Minibinder design against a phage gamma-glutamyl cyclotransferase-like protein

The target is a gamma-glutamyl cyclotransferase-like protein, or one domain of it, from an uncultured Caudovirales phage. Its site combines a helical face with nearby strands and loops. Every structure and binding outcome here is a computed prediction without experimental support.

Target sequence: MKYFAYGMNTNTAQMAVRCPEAKPLGRAVLYGHEFRFARHADIIENPDYNTHGVLWDITPDCEKALDALEGFPTYYLKKIVNVFYNGQPTECMVYYMTNEYPDELPSDGYLEMLYQGYSEYNVNTDQIKESLDLITSIKQRQIDLQAKYFPITS

Starting 88-residue minibinder: GSMELRRRALELYAEFNRLAEEGASPEEHVEVIKQHGALVRMAHREVRKGVSLENVAIWLELVRINQAMVAKFAELFPGINLGALLQQ

The predicted pose of the binder on its target:
Amino acid sequence: MKYFAYGMNTNTAQMAVRCPEAKPLGRAVLYGHEFRFARHADIIENPDYNTHGVLWDITPDCEKALDALEGFPTYYLKKIVNVFYNGQPTECMVYYMTNEYPDELPSDGYLEMLYQGYSEYNVNTDQIKESLDLITSIKQRQIDLQAKYFPITS
Amino acid sequence: GSMELRRRALELYAEFNRLAEEGASPEEHVEVIKQHGALVRMAHREVRKGVSLENVAIWLELVRINQAMVAKFAELFPGINLGALLQQ
């Protein structure tokens, strides 16, 4: 089956450990979805955005291993989507979080591995920067609100 | 905008508290929590459209209220799995 990755599984070295039978097909675009960080990579439906990633050909054993890794069905859910790959709509599976987790910065290590994966497949990195900038802005507003209502009295 | 979401969310919170006083069923409480959760997600989308002090303040208030309802549900219905009912 085909599987669209936009997070850690864009990194071939990581994917080789997790799913040794998986074969990368190349970069693809999922329309109508916005990339974000909720500590780990996630996507939400938004018609104004597209998510870039890597399309994989995976086996049933690979899907089972990925389900365990992604904490399916508790942490990530699955759905069938179409991605644009090699000029054609292509049916595949994608993981996504519930919308219950707030936006949150990834670890430096996670981010580094993500950039390595994106670089390997020439995946557009704008979505990473956009999510990081948004989270930084939200956290600054949280700090501003705390300073306004609970000033430091040390 | 976010002020309308806040108004609607406060109405749902008042409904939740009335249900608690009336001894309503776990399912009736969960329905209010679900509807309120949808407003929390909408408030978060307003933040994503514009990261203003007002939008962030309203979103955080709605998160806190939703968490308070979840905590109250656990007090009212010990042993009932809220997560299972939320998936219905």

The starting design, which is the first lead, meets the target through its second and third helices and the loop between them. Replacements always refer to the binder, and each candidate is built on and compared with the current lead.

The R48Y+L60T mutant should bind the target far less avidly than the current lead. Binder Arg48, in helix 2, forms salt bridges with target Glu34 and Asp103 and rests against Ile44 and Leu134. Binder Leu60, in helix 3, touches target Gln142. The candidate has no reliable pose. Tyrosine lacks the positive charge and threonine has less reach, so either could be responsible.

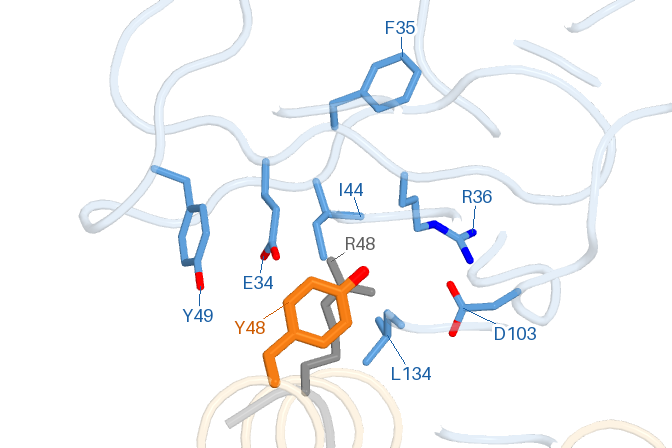
R48Y near target Glu34, Asp103 and Leu134, with the old side chain gray, the new one orange and target residues blue. These views use one predicted model apiece and draw its polar contacts as dashes; the text follows the consensus of the predictions, so the two can differ.

Swapped into the current lead, L53V+V56L is predicted to impair binding severely. In binder helix 3, Leu53 lies against target Asp144 and Leu145, and Val56 against Arg141. No dependable pose emerges. Both positions stay hydrophobic, which suggests that size and branching matter against the target helix.

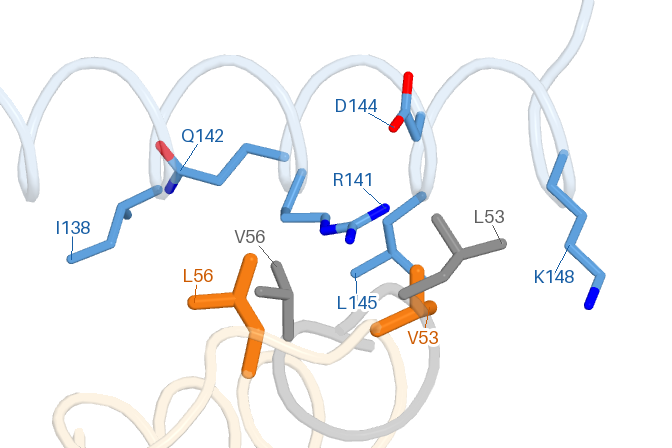
L53V and V56L beside target Arg141, Asp144 and Leu145.

With R48L+L60F in place, the binder is expected to underperform the current lead by a wide margin. Its placement is uncertain. Leucine at binder position 48 cannot pair with the two target carboxylates, and phenylalanine at 60 may be too bulky beside target Gln142.

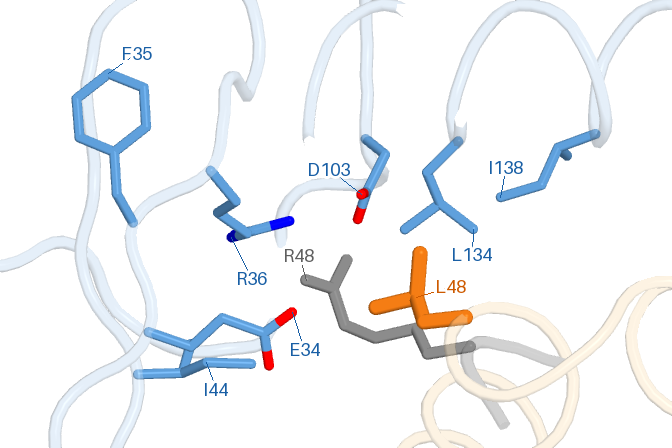
R48L, laid onto the earlier pose, near target Glu34, Ile44 and Asp103.

The R48Y+L53E mutant should bind much more weakly than the current lead. The prediction again settles on no pose. Besides removing the charge of binder Arg48, the pair puts an acid where binder Leu53 meets target Asp144 and Leu145, possibly trading hydrophobic contact for repulsion.

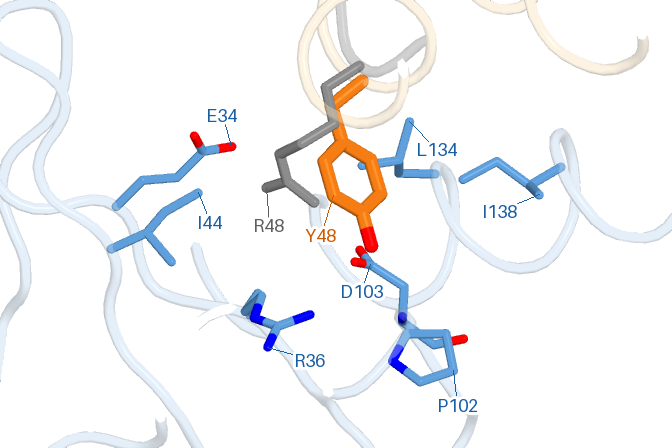
R48Y, overlaid on the earlier pose, with target Glu34, Arg36 and Asp103.

Introduced into the current lead, R41H+L53M lowers predicted binding. Binder Arg41, in helix 2, originally leans on target loop residue Asn99. Methionine keeps position 53 hydrophobic, though it is more flexible than leucine. With no trustworthy pose, the contacts cannot show which replacement costs more.

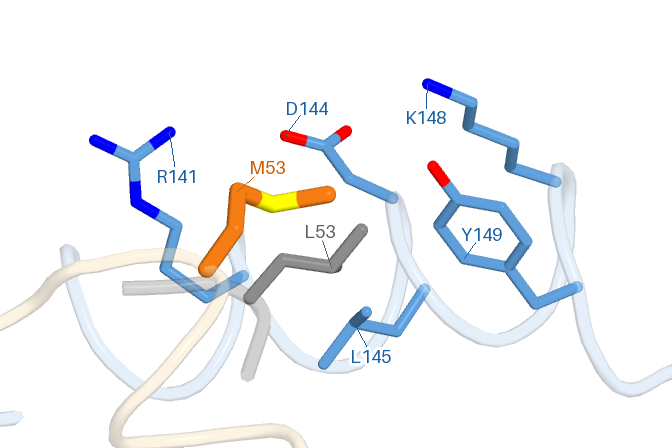
L53M beside target Arg141, Asp144 and Leu145.

With S52E+V56L in place, the binder is predicted to fall far short of the current lead. Binder loop residue Ser52 only grazes target Arg141, which also supports binder Val56. Glutamate could in principle pair with that arginine, but no convincing pose forms. Both V56L candidates fare badly, hinting that space at 56 is limited.

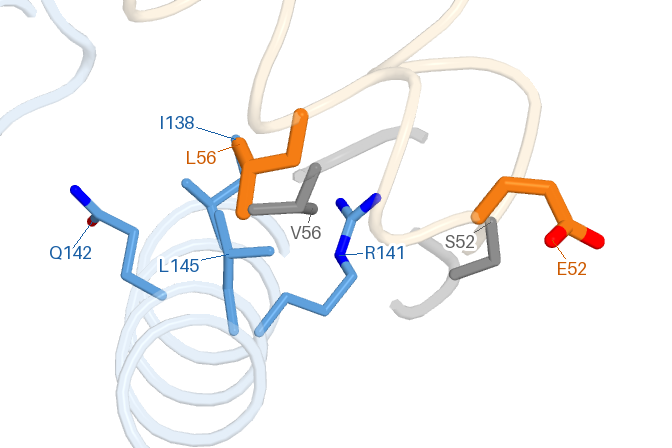
V56L and S52E near target Ile138 and Arg141.

The R41Y+V56T mutant should bind far less tightly than the current lead. Tyrosine brings a rigid ring to the position facing target Asn99. Threonine resembles binder Val56 in shape but swaps a methyl for a hydroxyl, perhaps weakening the packing against target Arg141. The pose is unresolved.

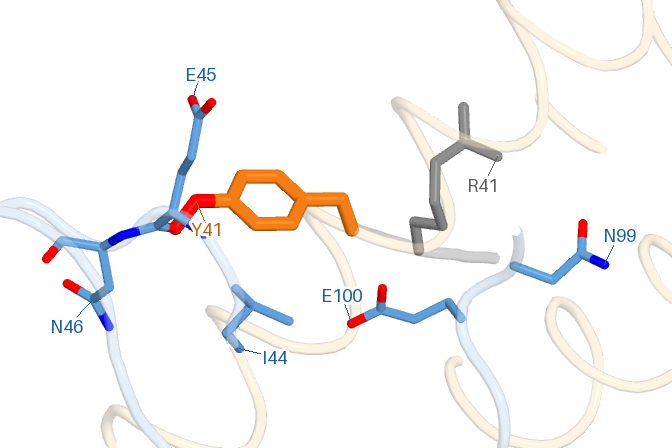
R41Y near target Asn46, Asn99 and Glu100.

Swapped into the current lead, R48V+V56Q sharply reduces predicted binding. Valine at binder position 48 has neither the length nor the charge to engage target Glu34 and Asp103, while glutamine makes position 56 longer and polar. No pose is well supported, and the two effects cannot be separated.

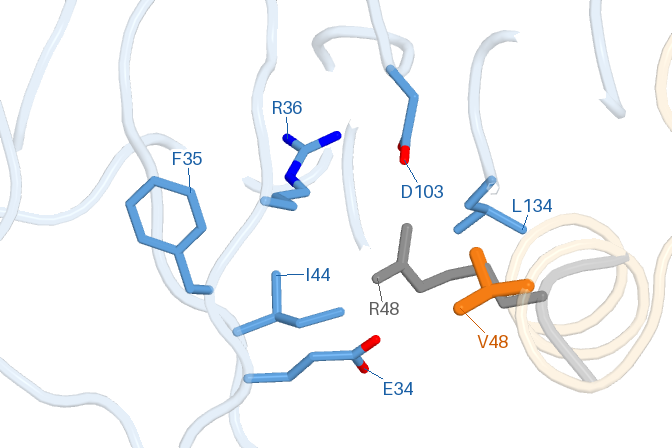
R48V, placed on the earlier pose, near target Glu34, Ile44 and Asp103.

With R41A+S52T in place, the binder is predicted to outperform the current lead by a large margin. Ala41 only brushes target Asn99, where arginine lay against it, and Thr52 grazes target Arg141 as serine did. The gains appear elsewhere: the binder's Gly37 backbone hydrogen-bonds to target Asn99, binder Val40 settles against the same residue, and binder Val63 meets target Pro102. A smaller side chain at 41 may let helix 2 approach this loop, although threonine could also contribute. Both replacements are carried forward in the new lead.

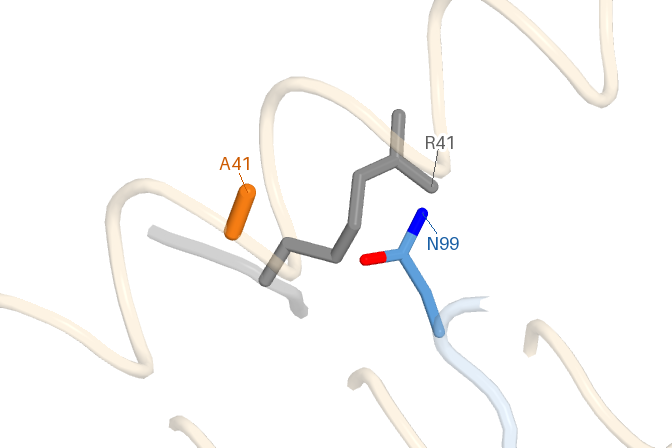
R41A beside target Asn99.

The T52S+R64E mutant should bind much less avidly than the current lead. Binder position 52 still just skims target Arg141, and position 64 in helix 3 has no persistent target contact with either charge. Yet the pose shifts, separating binder Gly37 and Val40 from target Asn99, and binder His44 from target Ile44. The replaced residues' own contacts do not explain this.

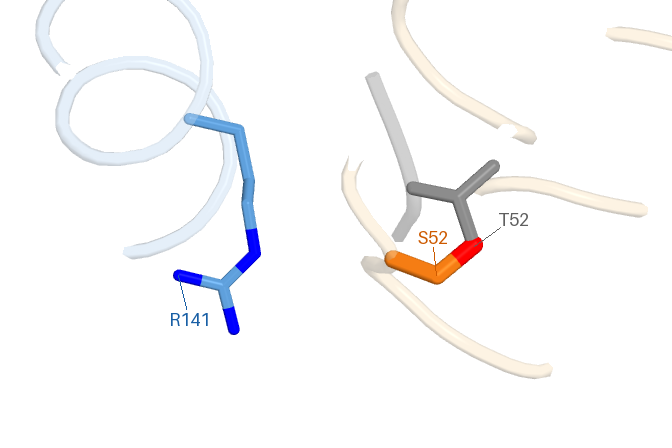
T52S beside target Arg141.

Made in the current lead, H44K+V63Y is expected to impair binding greatly. Binder His44, in helix 2, hydrogen-bonds to target Asp103 and sits against Arg36 and Ile44, while binder Val63 touches target Glu100 and Pro102. The candidate lacks a credible pose. Lysine may be repelled by target Arg36, or tyrosine may crowd the loop.

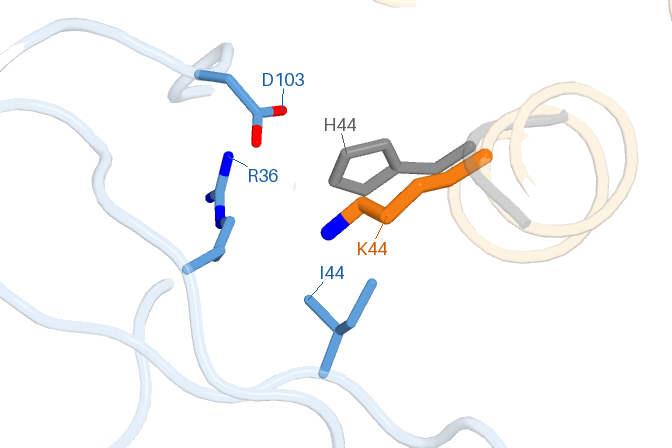
H44K, superimposed on the earlier pose, with target Arg36, Ile44 and Asp103.

With L53E+V63H in place, the binder is modelled as greatly underperforming the current lead. Glu53 keeps leucine's contact with target Leu145 and forms a salt bridge with Lys148, but leaves Arg141 and Asp144. His63 loses valine's hold on target Glu100 and Pro102. The binder shifts and gains contacts, including a salt bridge from its Arg45 to target Glu100, while its Gly37 and Val40 release target Asn99. The new charge pairs apparently cannot make up for the lost fit.

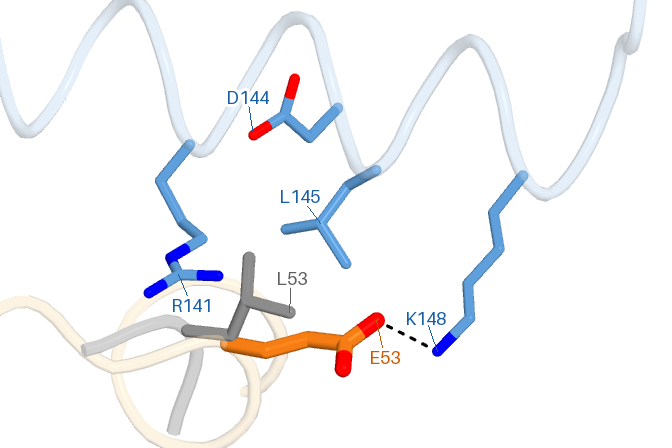
L53E among target Arg141, Asp144, Leu145 and Lys148.

The A57R+E61D mutant should bind far more weakly than the current lead. In binder helix 3, Arg57 retains alanine's contact with target Leu145 and adds packing and a hydrogen bond to Tyr149. Position 61 has no lasting target contact before or after. The pose moves, bringing binder His44 to target Pro102 and away from Arg36, and breaking the Gly37 and Val40 contacts with target Asn99. The long arginine may push the binder out of position.

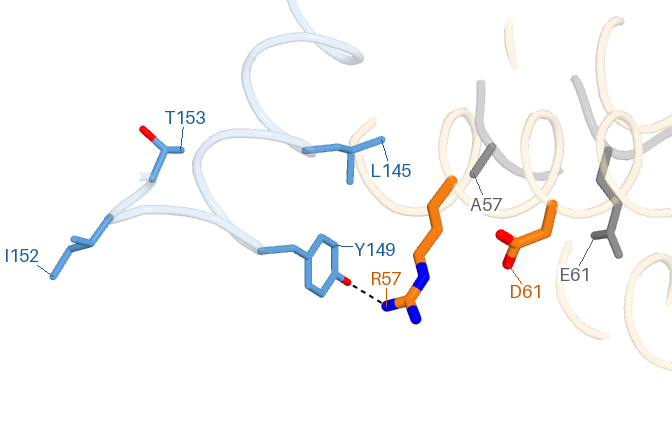
A57R and E61D, with target Leu145 and Tyr149.

Swapped into the current lead, R64H+V70F weakens predicted binding. Binder Val70, in helix 3, lightly touches target Glu100, whereas neither His64 nor Phe70 holds a target contact. The pose shifts much as in the previous candidate, again parting binder Gly37 and Val40 from target Asn99. The effect is presumably indirect.

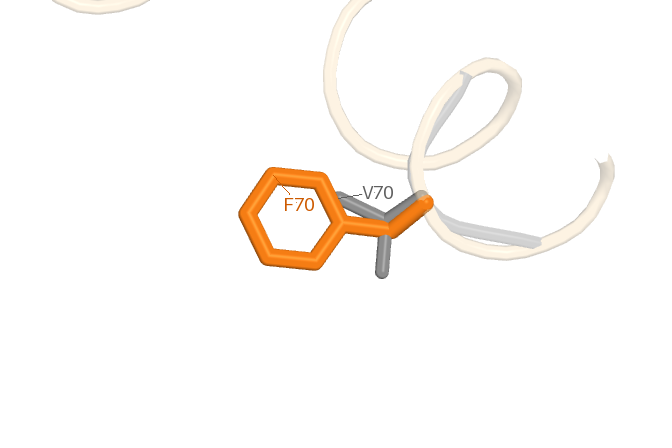
V70F, with the old binder laid onto the new pose and no target residue close enough to draw.

With E61R+Q87D in place, the binder is expected to trail the current lead badly. Binder Gln87, in helix 4, lies against target Phe72 and Lys78 and hydrogen-bonds to the Lys78 backbone. No reliable pose remains. Aspartate is shorter and lacks the amide hydrogen-bond donor, although the charge reversal at binder position 61 could also matter.

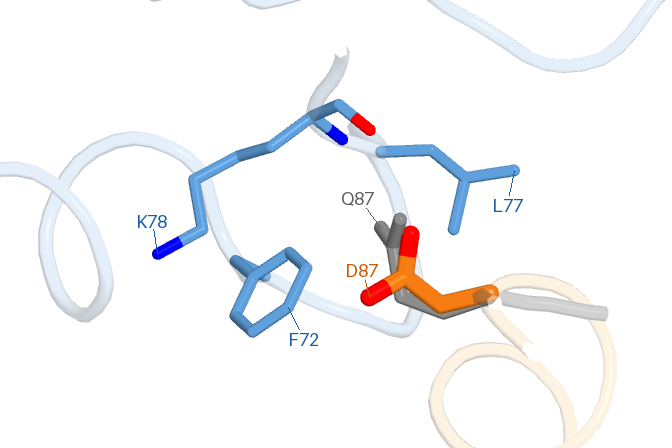
Q87D near target Phe72, Leu77 and Lys78.

The R48F+Q87N mutant should bind far less avidly than the current lead. Phenylalanine cannot reproduce the salt bridges from binder Arg48 to target Glu34 and Asp103. Asparagine keeps the amide at 87 but may not reach the target Lys78 backbone. The binder's position is again undetermined.

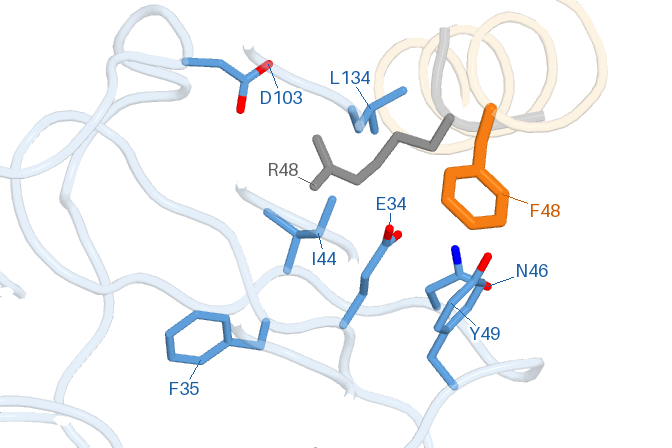
R48F near target Glu34, Asp103 and Leu134.

Swapped into the current lead, W59Y+A84D boosts predicted binding. Binder Trp59, in helix 3, rests on target Pro102, Asp103 and Ile138, while Tyr59 instead hydrogen-bonds to Arg36 and Asp103. A hydroxyl can both donate and accept, which suits this charged pair. Asp84, in helix 4, only grazes target Pro73, as alanine did, so tyrosine is the likelier contributor, though it is not tested alone.

Nearby, binder Arg48 gives up target Ile44 and its Asp103 salt bridge but gains Tyr49, and binder His44 leaves target Arg36. Binder Val56 now reaches target Ile138, and binder Asn66 meets target Asn99. This candidate becomes the current lead, keeping both replacements.

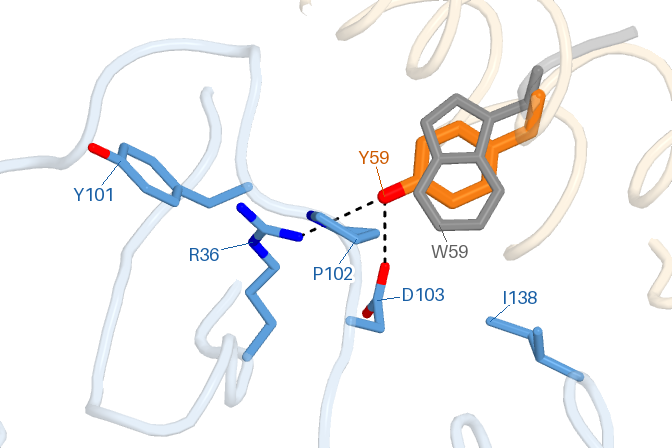
W59Y among target Arg36, Pro102, Asp103 and Ile138.

With Y59M+Q67H in place, the binder is predicted to underperform the current lead. Met59 touches target Ile138 but loses tyrosine's hydrogen bonds to Arg36 and Asp103, and binder Asn66 leaves target Asn99. His67, in helix 3, preserves glutamine's packing and backbone hydrogen bond at target Glu100, so the missing hydroxyl is the more plausible cause.

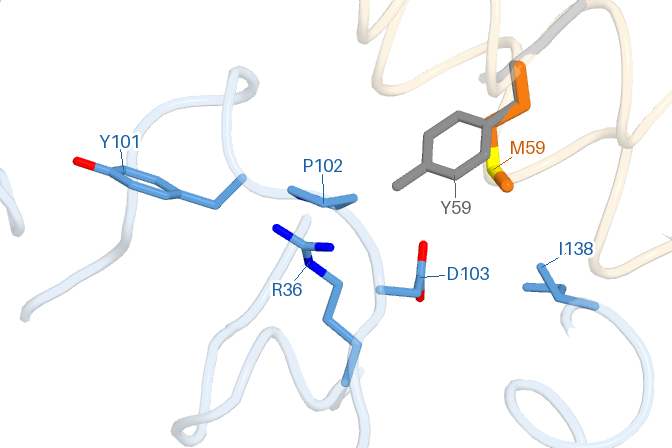
Y59M near target Arg36, Asp103 and Ile138.

The best design overall carries R41A+S52T+W59Y+A84D. It has a confidently modelled interface and is predicted to bind far better than the start.

Final sequence: GSMELRRRALELYAEFNRLAEEGASPEEHVEVIKQHGALVAMAHREVRKGVTLENVAIYLELVRINQAMVAKFAELFPGINLGDLLQQ

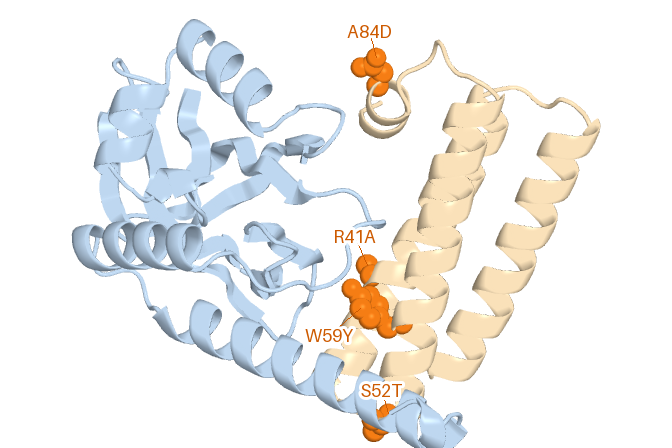
The final complex, with the target pale blue, the binder pale orange and side chains that differ from the start as orange spheres.

Because every candidate pairs two replacements, the preferences at single positions are inferences. At the charged center of the site, the predictions favor binder Arg48 paired with target Glu34, His44 hydrogen-bonded to target Asp103, and Tyr59 bridging target Arg36 and Asp103. Along the target helix from Ser137 to Leu145, they favor keeping the binder's modestly sized hydrophobic residues: Val47, Val51, Leu53, Val56, Ala57 and Leu60.

Beside the target loop from Asn99 to Pro102, the favored binder has a small residue at 41, valines at 40 and 63, and polar contacts from Asn66 and Gln67. Thr52 accompanies Ala41 in the preferred designs, and the full-length amide of binder Gln87 reaches the target Lys78 backbone.

The predictions argue against uncharged residues at binder position 48, changes of shape or polarity at 53, 56 and 60, and bulky residues at 41, 57 or 63. They also disfavor extra salt bridges or hydrogen bonds that come at the price of shifting the binder away from target Asn99.